# An antibody Fv against the Holliday junction resolvase RuvX

A phenylalanine on a strand of RuvX offers a hydrophobic foothold in a largely polar site, with a helix beside it and charged residues nearby. The target comes from the Cyanobacteriota/Melainabacteria group, and the binder is an antibody Fv. All structures and binding effects described here are computed, not measured.

Target sequence: MILAIDPGKDKTGLAVLDEKAAIIDKLVVFARNLPATIQEYTKKHSITEVVIGQSAAGQILAKKLQAESSNIKLSFVSEKNSSLEARQRYWQENKPRGLWKLIPSSLRIPPVPVDDWAAVILGERHLKG

Starting Fv: VH: QVQLLESGAELARPGASVKLSCKASGYTFTNLEMQWVRQRPGQGLEWIGAILPLVGTTRYSQKFKGKATLTADTSSSTASMQLSSLASEDSAVYYCARERRLMDYWGQGTSVTVSS VL: DIQMTQSPSSLSASLGGKVTITCKANQDVDKDVAWYQHKPGKGPRLLIYYASRLASGISSRFSGSGSGRDYSFSISNLEPEDAATYYCLQNRTLTLTFGGGTKLEIK

Computed backbone of the complex, before any changes:
Amino acid sequence: MILAIDPGKDKTGLAVLDEKAAIIDKLVVFARNLPATIQEYTKKHSITEVVIGQSAAGQILAKKLQAESSNIKLSFVSEKNSSLEARQRYWQENKPRGLWKLIPSSLRIPPVPVDDWAAVILGERHLKG
Amino acid sequence: QVQLLESGAELARPGASVKLSCKASGYTFTNLEMQWVRQRPGQGLEWIGAILPLVGTTRYSQKFKGKATLTADTSSSTASMQLSSLASEDSAVYYCARERRLMDYWGQGTSVTVSS
Amino acid sequence: DIQMTQSPSSLSASLGGKVTITCKANQDVDKDVAWYQHKPGKGPRLLIYYASRLASGISSRFSGSGSGRDYSFSISNLEPEDAATYYCLQNRTLTLTFGGGTKLEIK
């Protein structure tokens, strides 16, 4: 399984995908809680690779993880348009109801953070190639 | 589409150093590990080490610590390996390979011959 | 480090036949095993990953199986182009380990 991470300044998205890109788990956490959450997820799942968005925050995280663990491979993936794709994915999985249907999909801002969906997008990009 | 082009054959004396290069194209060079593998004459494949170009972090087989030094130049999409203190047992073909989950694309190999 | 014991070290087979190569790890590698084809003058070629999955563009004549410590790789309907050396690789740890290789000759 892979662990995809969408690192942010304040919040971070996590997603666990299998080799067929099936979503096993996903979560949004505060960035300060990320180390403990990664440790919990690697105990809960058989993680063989961590995929990280290529931002400055992602580079800092990658250096920290490689200093702390010798057992997990790291790769980066492009974050280009990942926020837009995460919004689109949120509404595909949580179809809009009532007045939300009147707003064009490009203008609908989800009522909850979608950093976990951004992590799913990053994982899918890595697995697709 | 993905291509790894390795530098040309090297002939060296014992005790010298050589620097091998691997130019990547067809993918985002910075984001994936570049691996290095060798094959001595009549022997199998040996893993040397890896570099993650975006952050410059490296991993080495214990056998090759102090022998191999891995670097990457992100502006030219080129990974390099310097081999130091060459001995006859360092005569081999050296490969670079991109790692996405596994080493899926390989260079053609660079022959290094160390002779007295 | 994980050791991968590959057997046989060489074999010879006829066109149209089938061969099977095995690798045994000295500890559980959780299907994190790949199989490579290597011909002189070329870089190795990925055939099978995650023990049993075909790499992109690879013929279904190649197959793999196994779990835990015991893995096998097979080529069916042997063709002249299948003459090569084949390697298993474990990818469970950051220190990658190849099997000793199997040289396949086609009669």
């Amino acid at each position: 399984m892979i662990l995809a991470i969408d690192p942010g300044k304040d919040k971070t998205g996590l997603a666990v995908l299998d080799e067929k890109a099936a979503i096993i788990d996903k979560l949004v956490v505060f960035a300060r809680n990320l180390p403990a959450t990664i440790q919990e997820y690697t105990k809960k799942h058989s993680i063989t690779e961590v995929v990280i968005g290529q931002s400055a925050a992602g580079q800092i995280l990658a250096k920290k993880l490689q200093a702390e663990s010798s057992n997990i491979k790291l790769s980066f993936v492009s974050e280009k348009n990942s926020s837009l794709e995460a919004r689109q994915r949120y509404w595909q999985e949580n179809k809009p109801r009532g007045l939300w249907k009147l707003i064009p999909s490009s203008l609908r801002i989800p009522p909850v953070p979608v950093d976990d969906w951004a992590a799913v997008i990053l994982g899918e990009r890595h697995l697709k190639g | 589409q993905v291509q790894l082009l390795e530098s040309g054959a090297e002939l060296a004396r014992p005790g010298a150093s050589v620097k091998l290069s691997c130019k990547a194209s067809g993918y985002t060079f910075t984001n994936l590990e570049m691996q290095w593998v060798r094959q001595r004459p009549g022997q199998g494949l040996e893993w040397i080490g890896a570099i993650l170009p975006l952050v410059g972090t490296t991993r080495y087989s214990q056998k090759f610590k102090g022998k191999a030094t891995l670097t990457a130049d992100t502006s030219s999409s080129t990974a390099s390996m310097q081999l130091s203190s060459l001995a006859s047992e360092d005569s081999a073909v050296y490969y670079c390979a991109r790692e996405r989950r596994l080493m899926d694309y390989w260079g053609q190999g660079t022959s290094v011959t160390v002779s007295s | 480090d994980i050791q991968m014991t590959q057997s046989p070290s060489s074999l010879s087979a006829s066109l149209g036949g089938k061969v099977t190569i095995t690798c045994k790890a000295n500890q559980d590698v959780d299907k994190d095993v790949a199989w490579y084809q290597h011909k002189p003058g070329k870089g190795p070629r990925l055939l099978i990953y995650y023990a049993s999955r075909l790499a992109s563009g690879i013929s279904s004549r190649f197959s793999g199986s196994g779990s835990g410590r015991d893995y096998s790789f097979s080529i069916s309907n042997l063709e002249p182009e299948d003459a090569a050396t084949y390697y298993c690789l474990q990818n469970r740890t950051l220190t990658l380990t190849f099997g000793g290789g199997t040289k396949l000759e086609i009669k």

Numbering is sequential along each chain. Binder residues carry the prefix VH or VL, and all others belong to the target. Each variant is made from, and compared with, the parent, meaning the best design so far.

## The F76 patch and its rim

In VH R100D + VL L94A, the original arginine hydrogen-bonds to the H126 backbone and touches G129, while the leucine lies along the stretch from S70 to K73. This variant is predicted to bind less avidly than the parent. It has no reliable modelled placement. Charge reversal or lost leucine surface could be responsible.

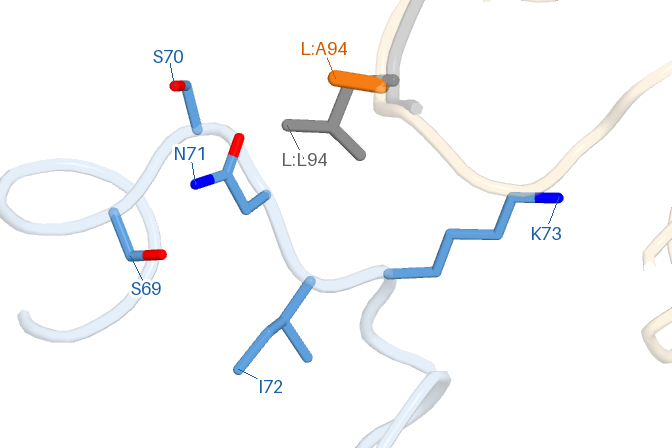
VL L94A overlaid on the parent near S70 to K73, with the old side chain gray, the new one orange and target residues blue. The close-ups each come from a single predicted structure, whose polar contacts are dashed; only those that persist from model to model count as bonds in the text.

VH L32M + VL R53Y replaces a leucine that grazes S75, F76 and H126, and an arginine resting against the like-charged K20. In the prediction, the pair seems to hurt binding. The variant's position is uncertain, and any relief of repulsion at K20 is apparently insufficient.

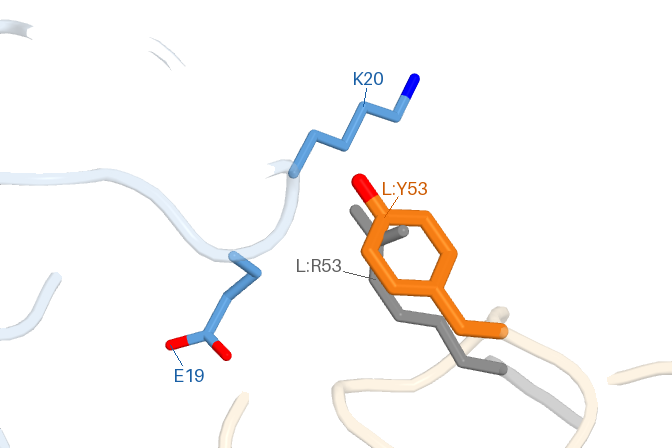
VL R53Y beside E19 and K20.

VH L32M + VH L52E repeats the methionine and replaces a leucine that leans on F76. Following these mutations, the Fv is expected to bind less tightly. No dependable arrangement emerges. A carboxylate is plausibly a poor neighbor for the phenyl ring, although VH L32M may also contribute.

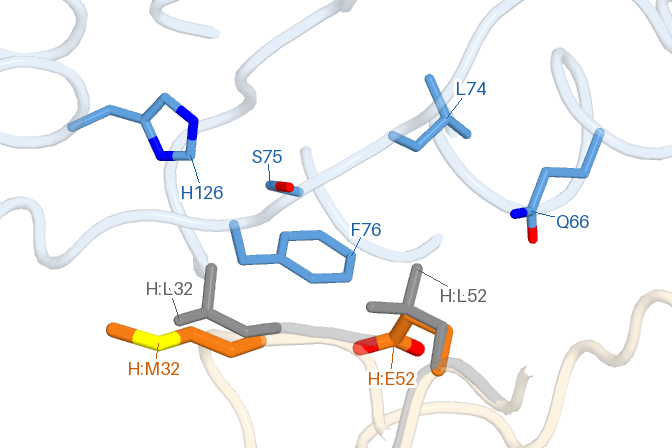
VH L32M + VH L52E overlaid on the parent near L74, S75, F76 and H126.

VH L54H + VH R101Y alters a leucine nestled against Q54, Q59 and F76, and an arginine lying on L127. All told, the variant is computed to bind more weakly. Its contacts cannot be established, so neither new ring can be singled out.

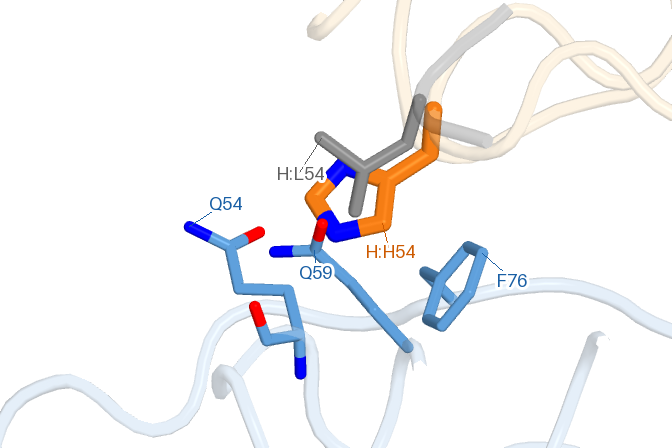
VH L54H overlaid on the parent near Q54, Q59 and F76.

VH V55A + VL N91G trims a valine that touches Q59, K63 and F76, and removes an amide hydrogen-bonded to K73. With both changes, the predicted hold on the target loosens. The modelled complex is unreliable, but lost nonpolar surface or a lost polar contact could account for the decline.

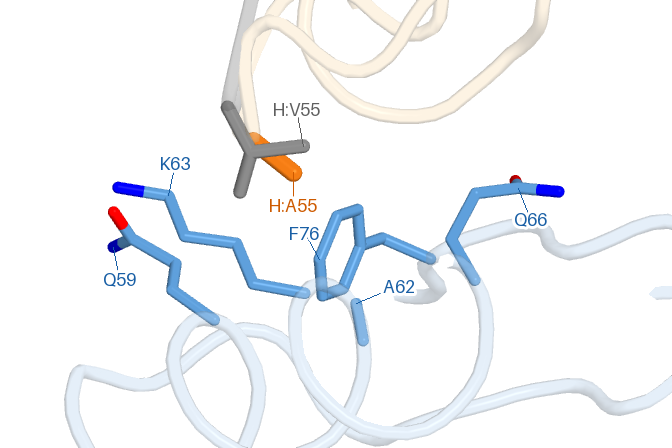
VH V55A among Q59, A62, K63 and F76.

VH L54W + VH R100K revisits the leucine beside Q54, Q59 and F76 and the arginine bonded to the H126 backbone. Predicted target engagement is reduced. Again the placement is unresolved. Tryptophan may be too large, or lysine may fail to reproduce arginine's hydrogen bonding. The starting design remains the parent.

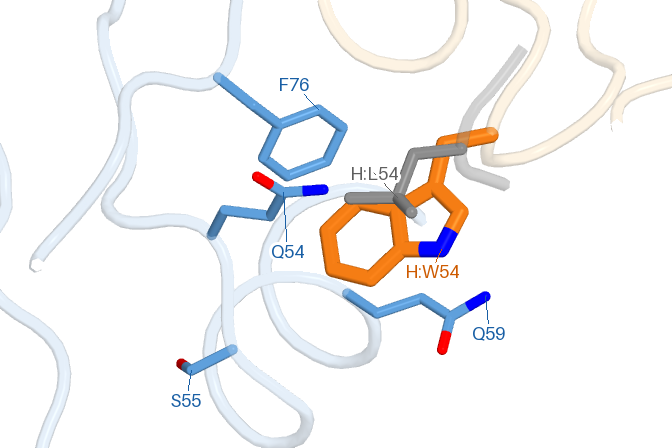
VH L54W near Q54, Q59 and F76.

## The loop and strand around K73

VL L94R changes only the leucine lying along S70 to K73. The variant is predicted to bind more avidly than the parent, and replaces it. The arginine keeps contact with S70 and N71 and adds a hydrogen bond to the S70 backbone. A long side chain ending in hydrogen-bond donors probably suits this loop because it can both lie along it and reach a carbonyl.

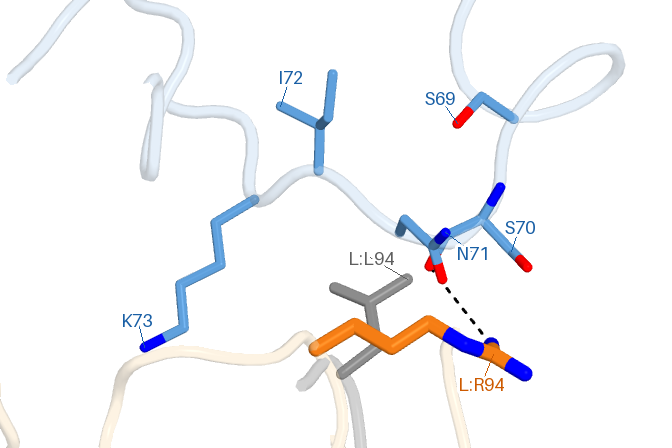
VL L94R beside the stretch from S69 to K73.

VH E33R reverses the charge of a glutamate that only brushes L74. Computationally, this seems to help binding greatly, and the variant becomes the parent. The arginine forms a salt bridge with E49, hydrogen-bonds to S75 and the L74 backbone, and rests against K73 despite their like charges.

Elsewhere, VH R59 gains a hydrogen bond to N71, VH R101 gains one to the E19 backbone, and VL T93 meets N71. The hydrogen bond from VL N91 to K73 and the packing of VL R94 against S70 are lost. The likely source of the gain is that an acid with little to do has become a partner for both E49 and the strand.

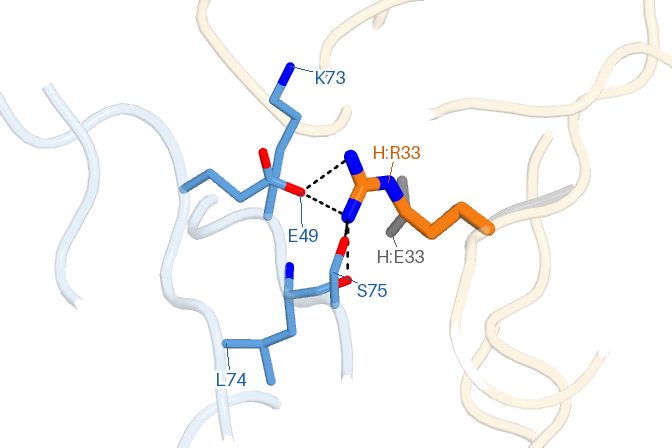
VH E33R with E49, K73, L74 and S75.

## The helix face beside F76

VH V55I + VH L102A enlarges the valine touching Q59, K63 and F76, and shortens a leucine with no persistent target contact. Following these mutations, the Fv is expected to bind more tightly, and both are carried forward. Isoleucine retains the valine's contacts and also reaches A62, while the alanine stays clear of the target. VH T57 loses its contacts with Q66, and VL R53 no longer places its charge near K20. Better filling between helix and strand is a reasonable explanation, but an indirect effect of VH L102A cannot be excluded.

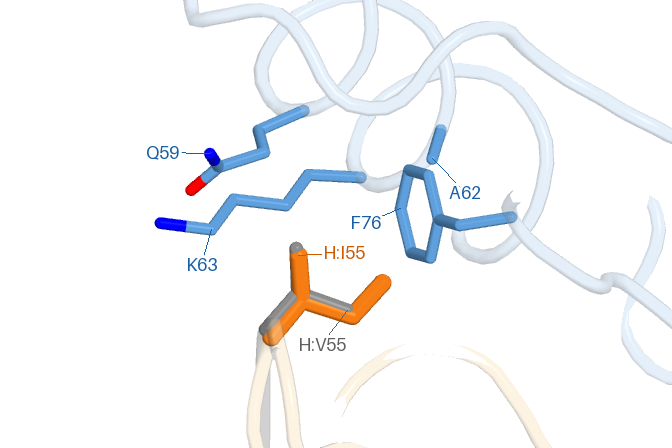
VH V55I among Q59, A62, K63 and F76.

VH I55F enlarges that side chain again, where isoleucine meets Q59, A62, K63 and F76. All told, the variant is computed to bind far more weakly. Phenylalanine touches the same residues, but VH L52 loses F76, VH L54 loses Q54, and VH R101 loses its bond to the E19 backbone. VL R53 also returns to K20. The ring appears to overfill the space and dislodge its neighbors.

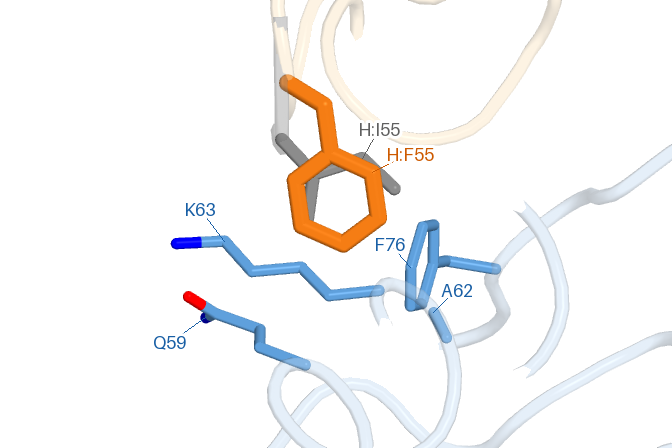
VH I55F among Q59, A62, K63 and F76.

## The polar edges and CDR-H2

VL T93S removes a methyl group from a threonine resting on N71. With serine, the predicted hold is essentially unchanged, and the parent stays. Serine only skims N71 and K73, and VH R59 loses its bond to the S70 backbone. However, VL D32 gains a salt bridge with K73 and VH T57 touches Q66, so gains and losses may cancel.

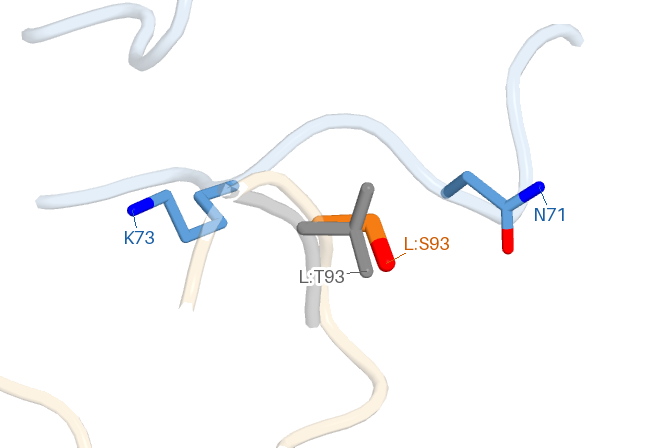
VL T93S beside N71 and K73.

VH L54Y replaces the leucine against Q54, Q59 and F76, this time alone. Modelled target engagement is comparable to the parent's, and leucine is kept. Tyrosine preserves those contacts and adds a hydrogen bond to Q59 through its own backbone, while VH T30 and VH N31 gain contacts with Q54, and VH T57 with Q66. The contacts do not explain why these additions bring no benefit. A ring can evidently fit here, so aromaticity alone is unlikely to explain the earlier histidine and tryptophan pairs.

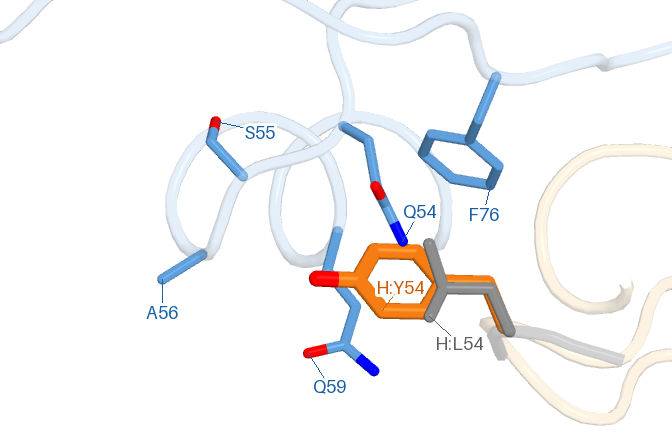
VH L54Y near Q54, Q59 and F76.

VH R101L replaces an arginine that lies on L127 and hydrogen-bonds to the backbones of E19 and L127. The variant is predicted to bind about as well as the parent and is not adopted. Leucine keeps the packing against L127 without the hydrogen bonds, suggesting that those bonds add little net benefit.

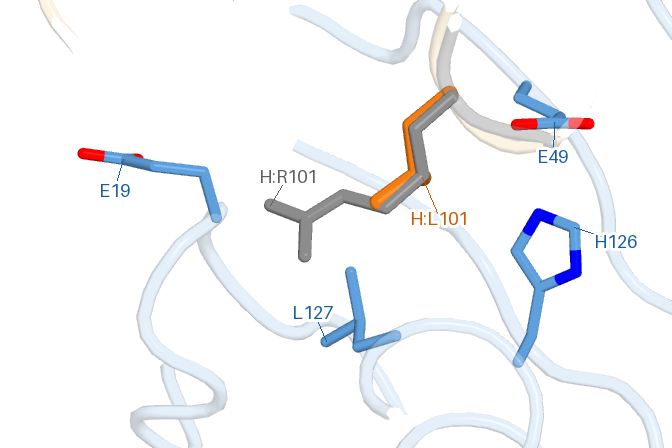
VH R101L near E19, E49, H126 and L127.

VH T57V + VH R59I changes a threonine at the fringe of Q66 and an arginine hydrogen-bonded to N71 and the S70 backbone. In the prediction, the pair seems not to matter for binding, and the parent stands. Valine settles against Q66, whereas isoleucine scarcely reaches S70. Either the new packing offsets the lost bonds or neither contributes much.

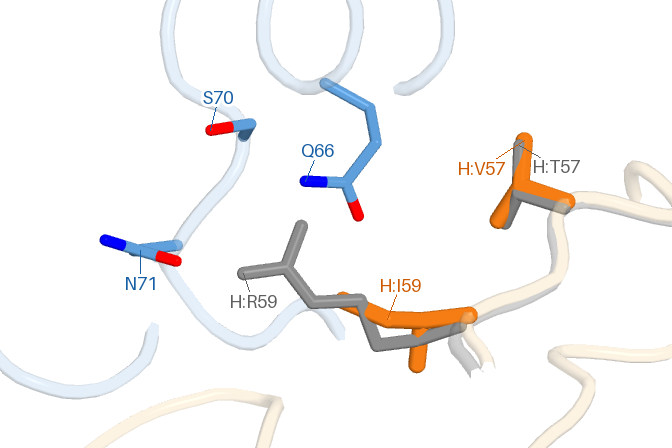
VH T57V + VH R59I beside Q66, S70 and N71.

VH L52F enlarges a leucine that now sits against both L74 and F76. Following this mutation, the Fv is expected to bind far less tightly, and the change is rejected. Phenylalanine keeps both contacts, but the Fv shifts on the target. VH R33 loses its salt bridge with E49 and its contact with K73, while VH R101 takes over E49 and VH T57 bonds to Q66. The extra bulk probably forces a rearrangement that these new contacts cannot repay.

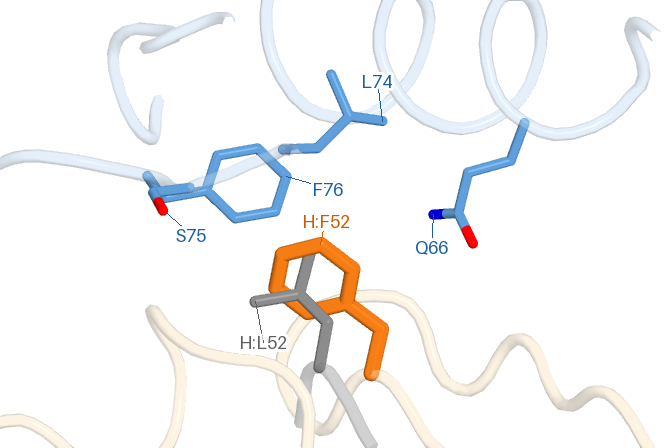
VH L52F near Q66, L74, S75 and F76.

## The assembled interface

The best design carries VH E33R + VH V55I + VH L102A + VL L94R. It is predicted to bind far better than the starting Fv, and its interface is modelled with confidence.

Final Fv: VH: QVQLLESGAELARPGASVKLSCKASGYTFTNLRMQWVRQRPGQGLEWIGAILPLIGTTRYSQKFKGKATLTADTSSSTASMQLSSLASEDSAVYYCARERRAMDYWGQGTSVTVSS VL: DIQMTQSPSSLSASLGGKVTITCKANQDVDKDVAWYQHKPGKGPRLLIYYASRLASGISSRFSGSGSGRDYSFSISNLEPEDAATYYCLQNRTRTLTFGGGTKLEIK

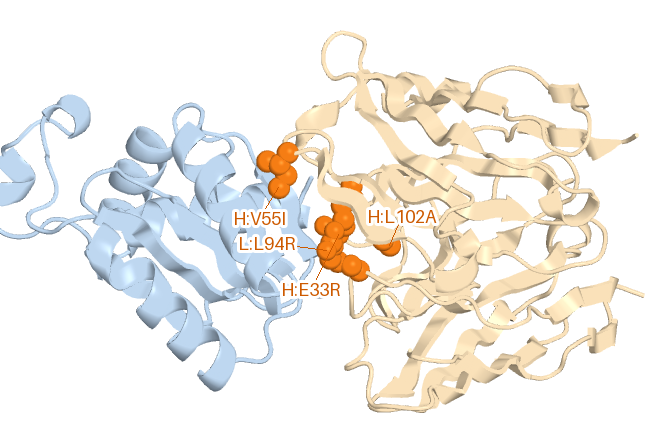
The final complex, with the target pale blue, the binder pale orange and side chains that differ from the start as orange spheres.

## What RuvX asks of a binder

The predictions favor an aliphatic cluster around F76, with leucine at VH 52, isoleucine at VH 55, and leucine or tyrosine at VH 54. Beside it, VH N31 pairs with the F76 backbone. They most clearly favor arginine at VH 33, serving E49, L74 and S75, and also favor arginine at VL 94, along the S70 loop. VH R100, at the H126 backbone, is prudent to keep, although it was changed only in pairs.

The edges appear more tolerant, accepting serine at VL 93, leucine at VH 101, and valine with isoleucine at VH 57 and VH 59. The changes to avoid are a return to glutamate at VH 33 and phenylalanine at VH 52 or VH 55, where a larger ring keeps its local contacts but seems to disrupt others across the interface.